The nanobody covered a patch on the flagellar biosynthesis repressor FlbT, from Hyphomicrobiales, where the N-terminal strand and neighbouring loops met a group of helices. That surface mixed hydrophobic side chains with basic ones. Everything said here about structure and binding came from computational prediction, not measurement.

The target sequence was: MRLSLRAGERVYVNGAVLRVDRKVSLELLNDATFLLETHVLQAEAATTPLRQLYFAVQTILMEPANADDARTLCRSLQAGILATVTDPDIAEGVVGAGQLVETGRLIEALKLIRGLYPAEAALMAPAPQAGAVIPELTISSVESPVHPA

The starting nanobody was: QVKLEESGGGSVQTGGSLRLTCAASGRYFSDYAVGWFRQAPGKEREFVSGISASGGSTGYADSVKGRFTISRDNAKNTVDLQMNSLKPEDTAIYYCAAEYSDDIIENDIFYQYWGQGTQVTVSS

Predicted structure:
Amino acid sequence: MRLSLRAGERVYVNGAVLRVDRKVSLELLNDATFLLETHVLQAEAATTPLRQLYFAVQTILMEPANADDARTLCRSLQAGILATVTDPDIAEGVVGAGQLVETGRLIEALKLIRGLYPAEAALMAPAPQAGAVIPELTISSVESPVHPA
Amino acid sequence: QVKLEESGGGSVQTGGSLRLTCAASGRYFSDYAVGWFRQAPGKEREFVSGISASGGSTGYADSVKGRFTISRDNAKNTVDLQMNSLKPEDTAIYYCAAEYSDDIIENDIFYQYWGQGTQVTVSS
């Protein structure tokens, strides 16, 4: 497998962090655990359910001593997300990520979870702002008739 | 989810130009970095060019620098690759790919969404 790194880019490989001072191409001659720095989620950034799931999967990959606990956490987070999520794409993706984790395909699981972030952000975003200015007029203009019994 | 389709491929003579377009459908394309990759028969797929989600950063393989230009139009959900001064060595199937990132990713294994590919053939 070939891994291209730009100048200054860092990669995590089997517990080591490597940084290159110029553009290089690396050939991995055997299977190795690796993750690009741009894809490493810091614990402080695990602020949403999907980012928490991402962090748990990342921990399986980066911290072998904690992998069993991280797998248990991953399953718990998945169950929690599936119990509450209303977006079918997120639900399907979380199931798929879990299947990838169970078969040891951790990099693919991380990639799949990242692809769900925009849908999660849309669920957490406030209503469209252009309508918010007009909703104040709309609320005044569209007063719901309330008929007390 | 993002669906990608490449267009603009075809046959040209050495020194010619082609413009490839990667058109996206689905939600949130403007949040995705886009990469162009190519694969010649019997060779590994290789990075050609990439553009960040905002379009603020671009990258190119050394073999295409100065000849290829990547750009994006998030209003149209497209990314274009202008290929000038084409050489027979540029003959390949060209793929666009998208990944949720604010950076350019040169490694194809990290891209989640892929187009079907478009053939580019450069004759002598």

Residues are numbered sequentially along each chain, not by an antibody scheme, and all mutations were in the binder. Its CDR3 ran from the target's Arg6 and Lys23, across Phe34, Leu36 and His39, to Lys111 and Arg114, while CDR1 lay around the target's Pro118. Each variant was built on the current lead, initially this starting design, and compared with it.

The first variant combined Tyr100Asn and Ile104Val in CDR3, and put simply, it was predicted to hold the target about as tightly as before. Tyr100 had rested against the target's Arg114, Tyr117 and Pro118, whereas asparagine reached only the proline. Val104 lost the main-chain hydrogen bond that Ile104 had made to target Arg6. The contacts did not explain why these losses cost so little, and neither mutation was kept.

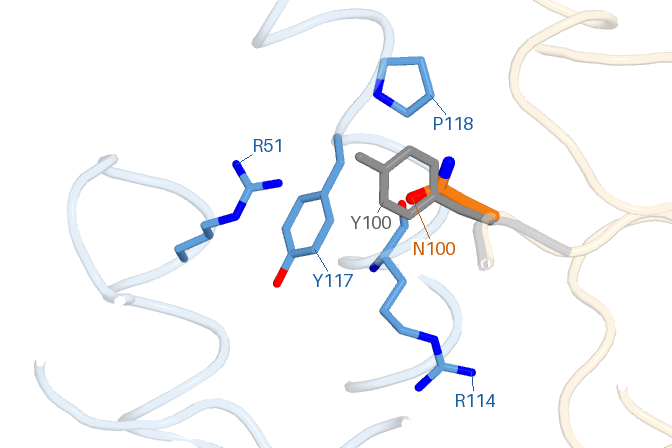
Tyr100Asn near target Arg114, Tyr117 and Pro118, with the old side chain gray, the new one orange and target residues blue. Only one of the repeated predictions is pictured each time, with dashes for its possible hydrogen bonds; the description keeps to bonds found in a majority of the models.

With Glu99Asp, also in CDR3, predicted engagement of the target improved. Aspartate preserved the salt bridge to target Arg114 and added a hydrogen bond to His39. The binder's Ser101 and Asp103 also picked up target Thr38, and its Ile105 met Leu36. Shortening the acid by a methylene probably let the loop settle closer without giving up the charge pair. This became the current lead.

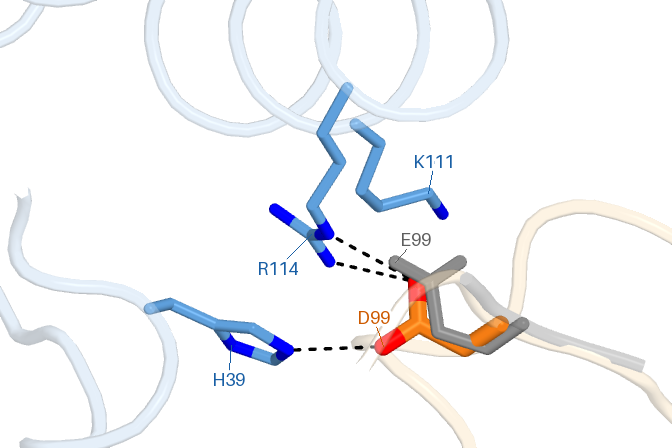
Glu99Asp with target His39, Lys111 and Arg114.

Asp31Ser and Tyr32Phe, made together in CDR1, sent computed binding up. Both positions stayed against target Pro118, and Phe32 lay against Gly115, whose backbone had hydrogen-bonded to the tyrosine. In CDR3, Gln112 gained a hydrogen bond to the backbone of target Lys111, while Ser101 and Ile104 lost theirs to Thr38 and Arg6. Shedding a charge and a hydroxyl may have suited this nonpolar stretch of helix, though neither mutation could be credited alone. Both were carried forward.

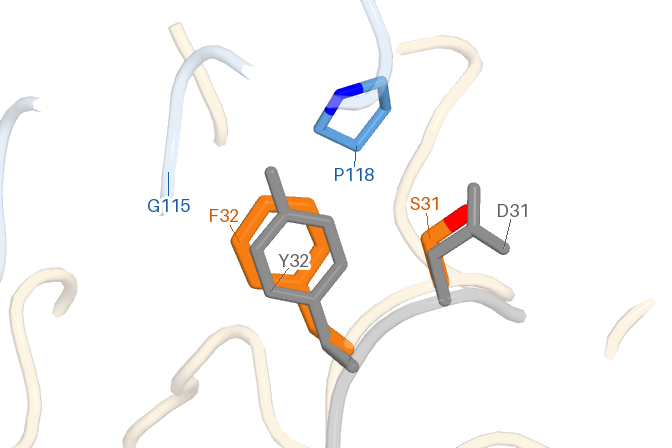
Tyr32Phe and Asp31Ser beside target Gly115 and Pro118.

When Tyr100Leu was made, the binder was expected to bind far worse. Leucine still touched the target's Arg114, Tyr117 and Pro118, but the main-chain hydrogen bond that position 100 made to Arg114 in the current lead disappeared, as did the bond from binder Gln112 to target Lys111. A branched side chain perhaps seated the loop differently from a flat ring. Tyrosine stayed.

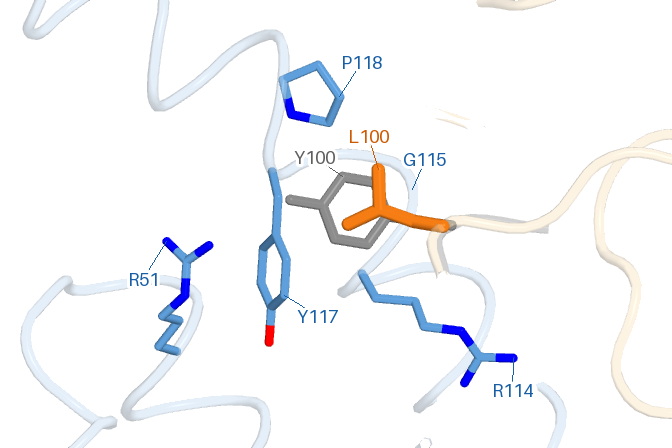
Tyr100Leu among target Arg51, Arg114, Tyr117 and Pro118.

Tyr100Asn, now on its own, was estimated to diminish binding. Asparagine hydrogen-bonded to the backbone of target Arg114 but left Tyr117 and Pro118 uncovered, and the binder's Gln112 again lost its hydrogen bond. Keeping a polar link to Arg114 may have been why it fared less badly than leucine. It was not kept, although the same mutation had been tolerated alongside Ile104Val in the starting design, so the ring's value seemed to depend on context.

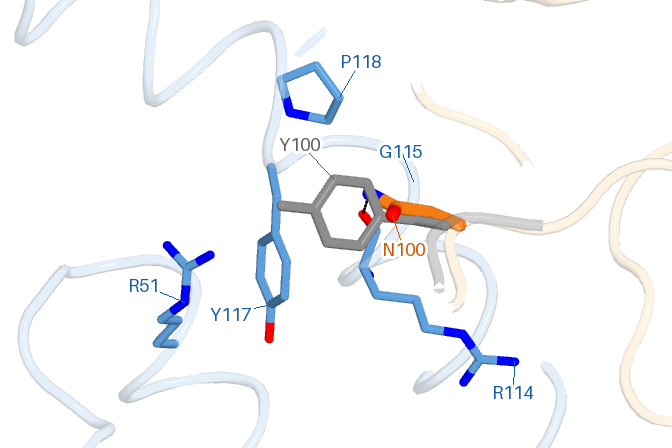
Tyr100Asn with target Arg114, Gly115, Tyr117 and Pro118.

Phe32Tyr in CDR1 with Gln112Asp in CDR3 made the modelled grip much weaker. The restored tyrosine touched target Pro118 but not Gly115, and Asp112 stayed beside target Lys111 with neither the backbone hydrogen bond nor a salt bridge. Binder Asp99 lost its salt bridge to Arg114, and binder Phe110 lost Ile107 and its bond to Arg114. New contacts at the target's Arg2 and Leu3 suggested a shift toward the N-terminal strand. An acid placed next to a lysine had brought no evident reward, and the pair was dropped.

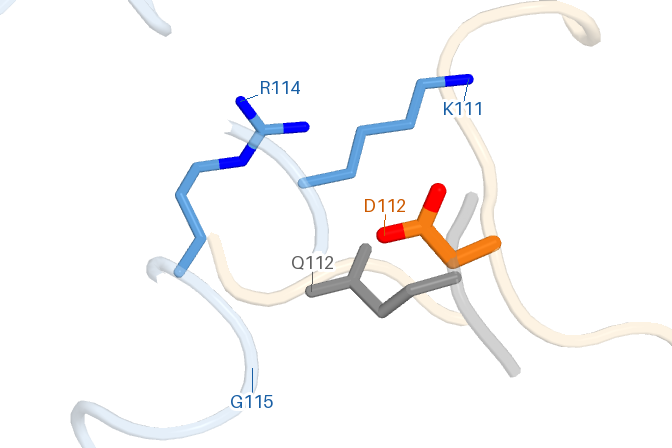
Gln112Asp near target Lys111, Arg114 and Gly115.

For Ser101Arg with Phe110Leu, both in CDR3, predicted engagement was greatly reduced. Serine had only grazed the target's Thr38 and His39, and arginine hydrogen-bonded to both. Phe110, however, had occupied a largely hydrophobic pocket of target Phe34, Leu36, His39 and Ile107, and leucine reached only Leu36 and His39. The binder's Ile105 also came away from the target. Underfilling the pocket was a plausible cause, though arginine may have contributed, and new salt bridges from binder Arg27 to target Asp87 and Asp89 did not compensate. The current lead stood.

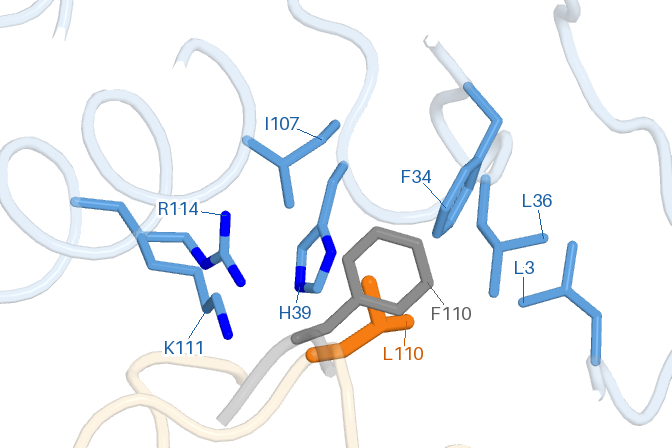
Phe110Leu among target Phe34, Leu36, His39 and Ile107.

Phe110Arg alone sent computed binding sharply down. The variant could not be placed on the target with any confidence, so its contacts could not be read. Presumably a positive charge was poorly accommodated in a greasy pocket flanked by the target's Lys111 and Arg114. It was set aside.

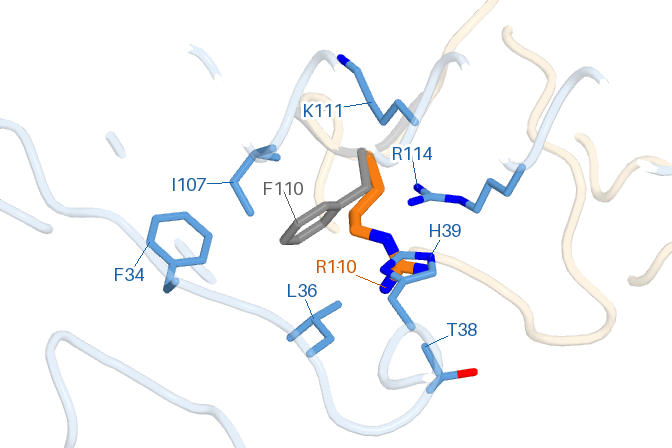
Phe110Arg laid onto the earlier design's pose, with target Phe34, Leu36, His39 and Ile107.

With Tyr28Leu in CDR1 and Asp103Tyr in CDR3, the binder was expected to bind much less well. Tyr28 had spanned the target's Pro118, Ala119 and Ala122, while leucine kept only the proline. Tyr103 lay against target Arg6 and Thr38 but could not reproduce aspartate's salt bridge to the arginine. The binder's Phe32, Tyr100 and Gln112 lost contacts too. Either the smaller helix footprint or the missing charge pair could have been responsible, and neither mutation was retained.

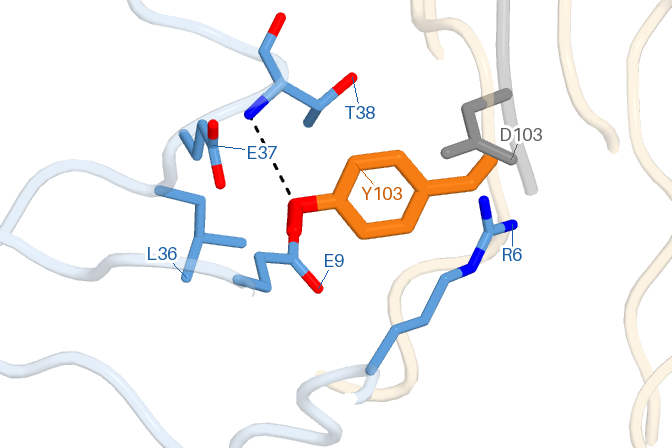
Asp103Tyr near target Arg6, Glu9 and Thr38.

Ser31Leu in CDR1 lowered the estimated binding. Leucine touched target Pro118 just as serine had, but binder Phe32 left Gly115, and the binder's Tyr111 and Gln112 lost their hydrogen bonds to target Lys111. The cost seemed to arise indirectly, through how the neighbouring residues sat on the helix. Serine remained.

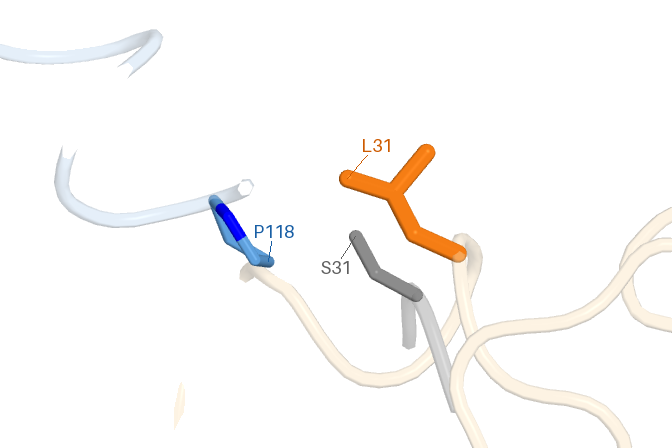
Ser31Leu beside target Pro118.

Ser31Tyr was predicted to leave the hold on the target essentially unchanged. The ring kept Pro118 and also reached His147 in the target's C-terminal tail, with no losses elsewhere. Bulk alone therefore could not account for the leucine result, and the tail contact apparently added little. The current lead was unchanged.

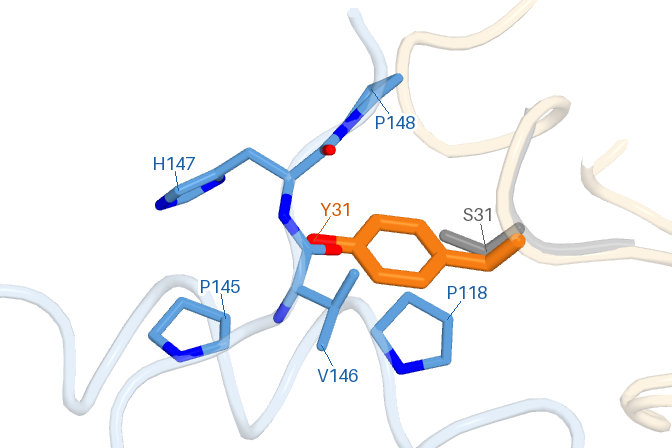
Ser31Tyr with target Pro118, Pro145 and His147.

Pairing Tyr28Ile in CDR1 with Ile104Gln in CDR3 reduced modelled engagement. Like leucine before it, Ile28 kept target Pro118 but lost Ala119 and Ala122. Ile104 had only brushed target Arg6, whereas glutamine hydrogen-bonded to Glu9 and touched Leu36. Meanwhile the binder's Asp99 lost both His39 and Arg114. New contacts at the loop tip seemed a poor trade for these, although the two mutations could not be separated. Both were discarded.

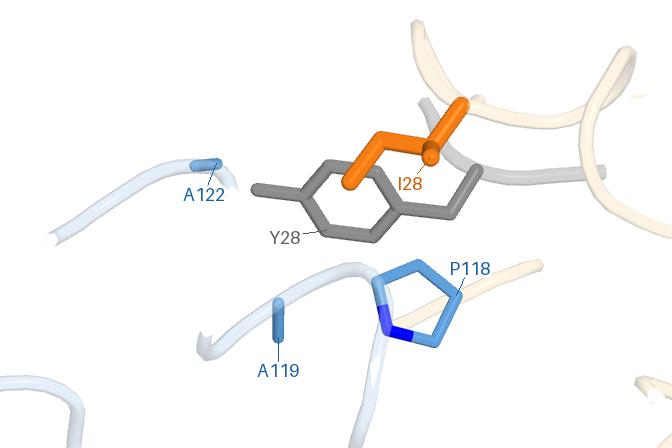
Tyr28Ile against target Pro118, Ala119 and Ala122.

Phe110Ile with Tyr111Phe, adjacent in CDR3, took computed binding down. Isoleucine retained the target's Leu36 and His39 and the main-chain bond to Arg114, but missed Phe34 and Ile107. Binder Phe111 made only glancing contact with target Lys111, where the tyrosine's main chain had made a hydrogen bond, and the binder's Ile105 again lost its contacts. The pattern suggested that hydrophobicity without the ring's reach was insufficient at position 110. Neither change was kept.

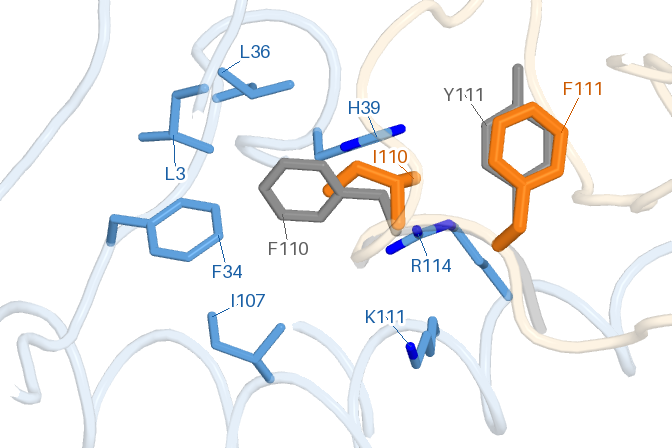
Phe110Ile and Tyr111Phe with target Phe34, Leu36, Ile107 and Lys111.

When Phe110Asn was made alone, binding was expected to be far worse. Asparagine added a hydrogen bond to target His39 but gave up Phe34 and Ile107, and binder Ile105 lifted off Leu36 and His39. Binder Arg27 again paired with target Asp87 and Asp89, to no avail. With no second mutation involved, this was the clearest sign that a small polar group could not replace the ring's burial. Phenylalanine stayed.

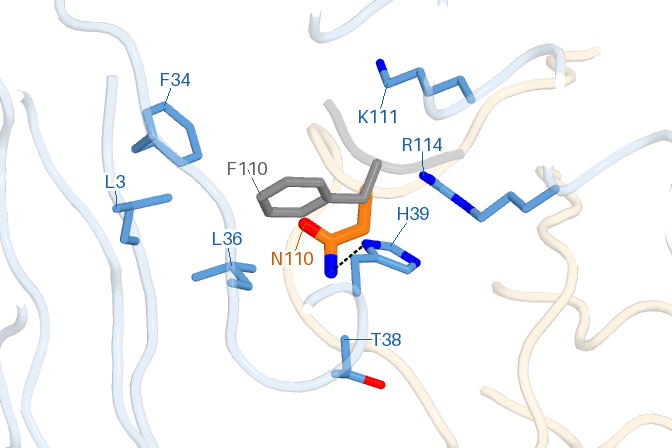
Phe110Asn among target Phe34, Leu36, His39 and Arg114.

Ser31Gly with Phe32Leu in CDR1 was estimated to weaken binding. Glycine made no lasting contact, and leucine left target Gly115 and scarcely reached Pro118. In CDR3, Tyr100 and Ser101 gained hydrogen bonds to target Arg51 and Thr38, but Phe110 lost Ile107 and Gln112 lost its bond to Lys111. Trimming both side chains probably left too little resting on the proline, and the variant went no further.

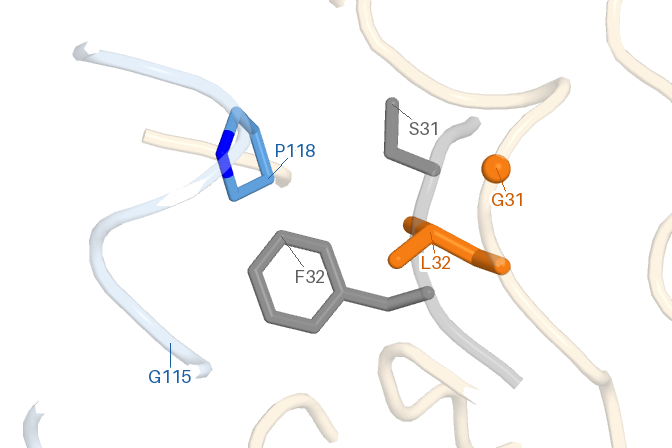
Phe32Leu and Ser31Gly near target Gly115 and Pro118.

Ile105Thr with Gln112Met, both in CDR3, was predicted to make the binder hold on more tightly. Threonine kept target Leu36 but released His39, which binder Asp99 now lay against. Methionine gave up glutamine's backbone hydrogen bond and stretched across the target's Lys111, Arg114 and Gly115. Elsewhere, CDR2 Ser57 gained a hydrogen bond to target Arg6, Tyr28 moved from Ala119 to Ala121, and Phe32 left Gly115. A flexible nonpolar chain may have suited the aliphatic stems of the lysine and arginine, but neither mutation was tested alone. Both were kept.

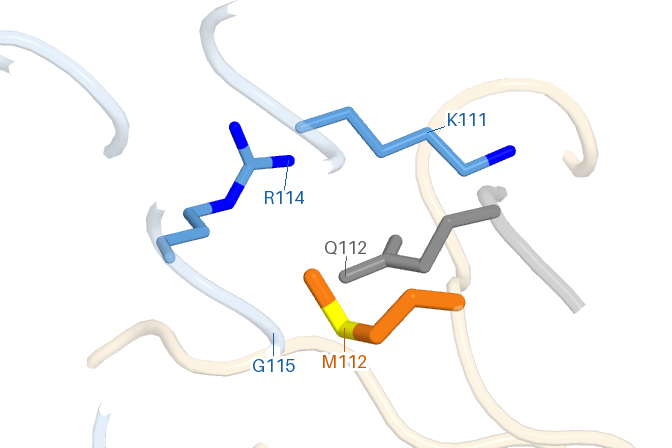
Gln112Met with target Lys111, Arg114 and Gly115.

That variant was the best overall, carrying Asp31Ser, Tyr32Phe, Glu99Asp, Ile105Thr and Gln112Met. It had a confidently modelled interface and was predicted to bind far better than the starting design.

Its sequence was: QVKLEESGGGSVQTGGSLRLTCAASGRYFSSFAVGWFRQAPGKEREFVSGISASGGSTGYADSVKGRFTISRDNAKNTVDLQMNSLKPEDTAIYYCAADYSDDITENDIFYMYWGQGTQVTVSS

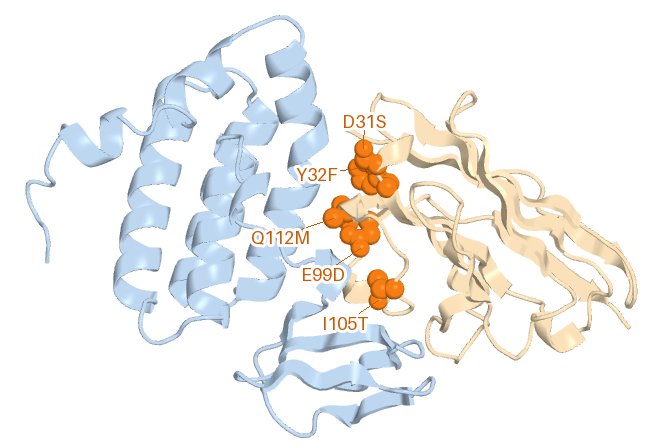
The whole final complex, with the target pale blue, the binder pale orange and side chains that differ from the start as orange spheres.

Taken together, the predictions favored a phenylalanine at binder position 110, filling the target's Phe34, Leu36, His39 and Ile107 pocket, and a short acid at 99, linking His39 to Arg114. Around target Pro118 they favored aromatic rings at binder positions 28, 32 and 100, with serine or tyrosine at 31. Methionine at 112, along the Lys111 to Gly115 stretch, was favored in combination with threonine at 105. The binder's Asp103 and Glu106 paired with target Arg6 and Lys23, and its Asn107 and Ile109 held the N-terminal strand, though of these only Asp103 was ever mutated.

The predictions argued against smaller or charged side chains at binder position 110, leucine at 31 or 100 and, less certainly because they came in pairs, aliphatic replacements at 28 and 32, an acid at 112 or loss of the acid at 103. Extra hydrogen bonds and peripheral salt bridges did not rescue any variant that left the hydrophobic pocket underfilled.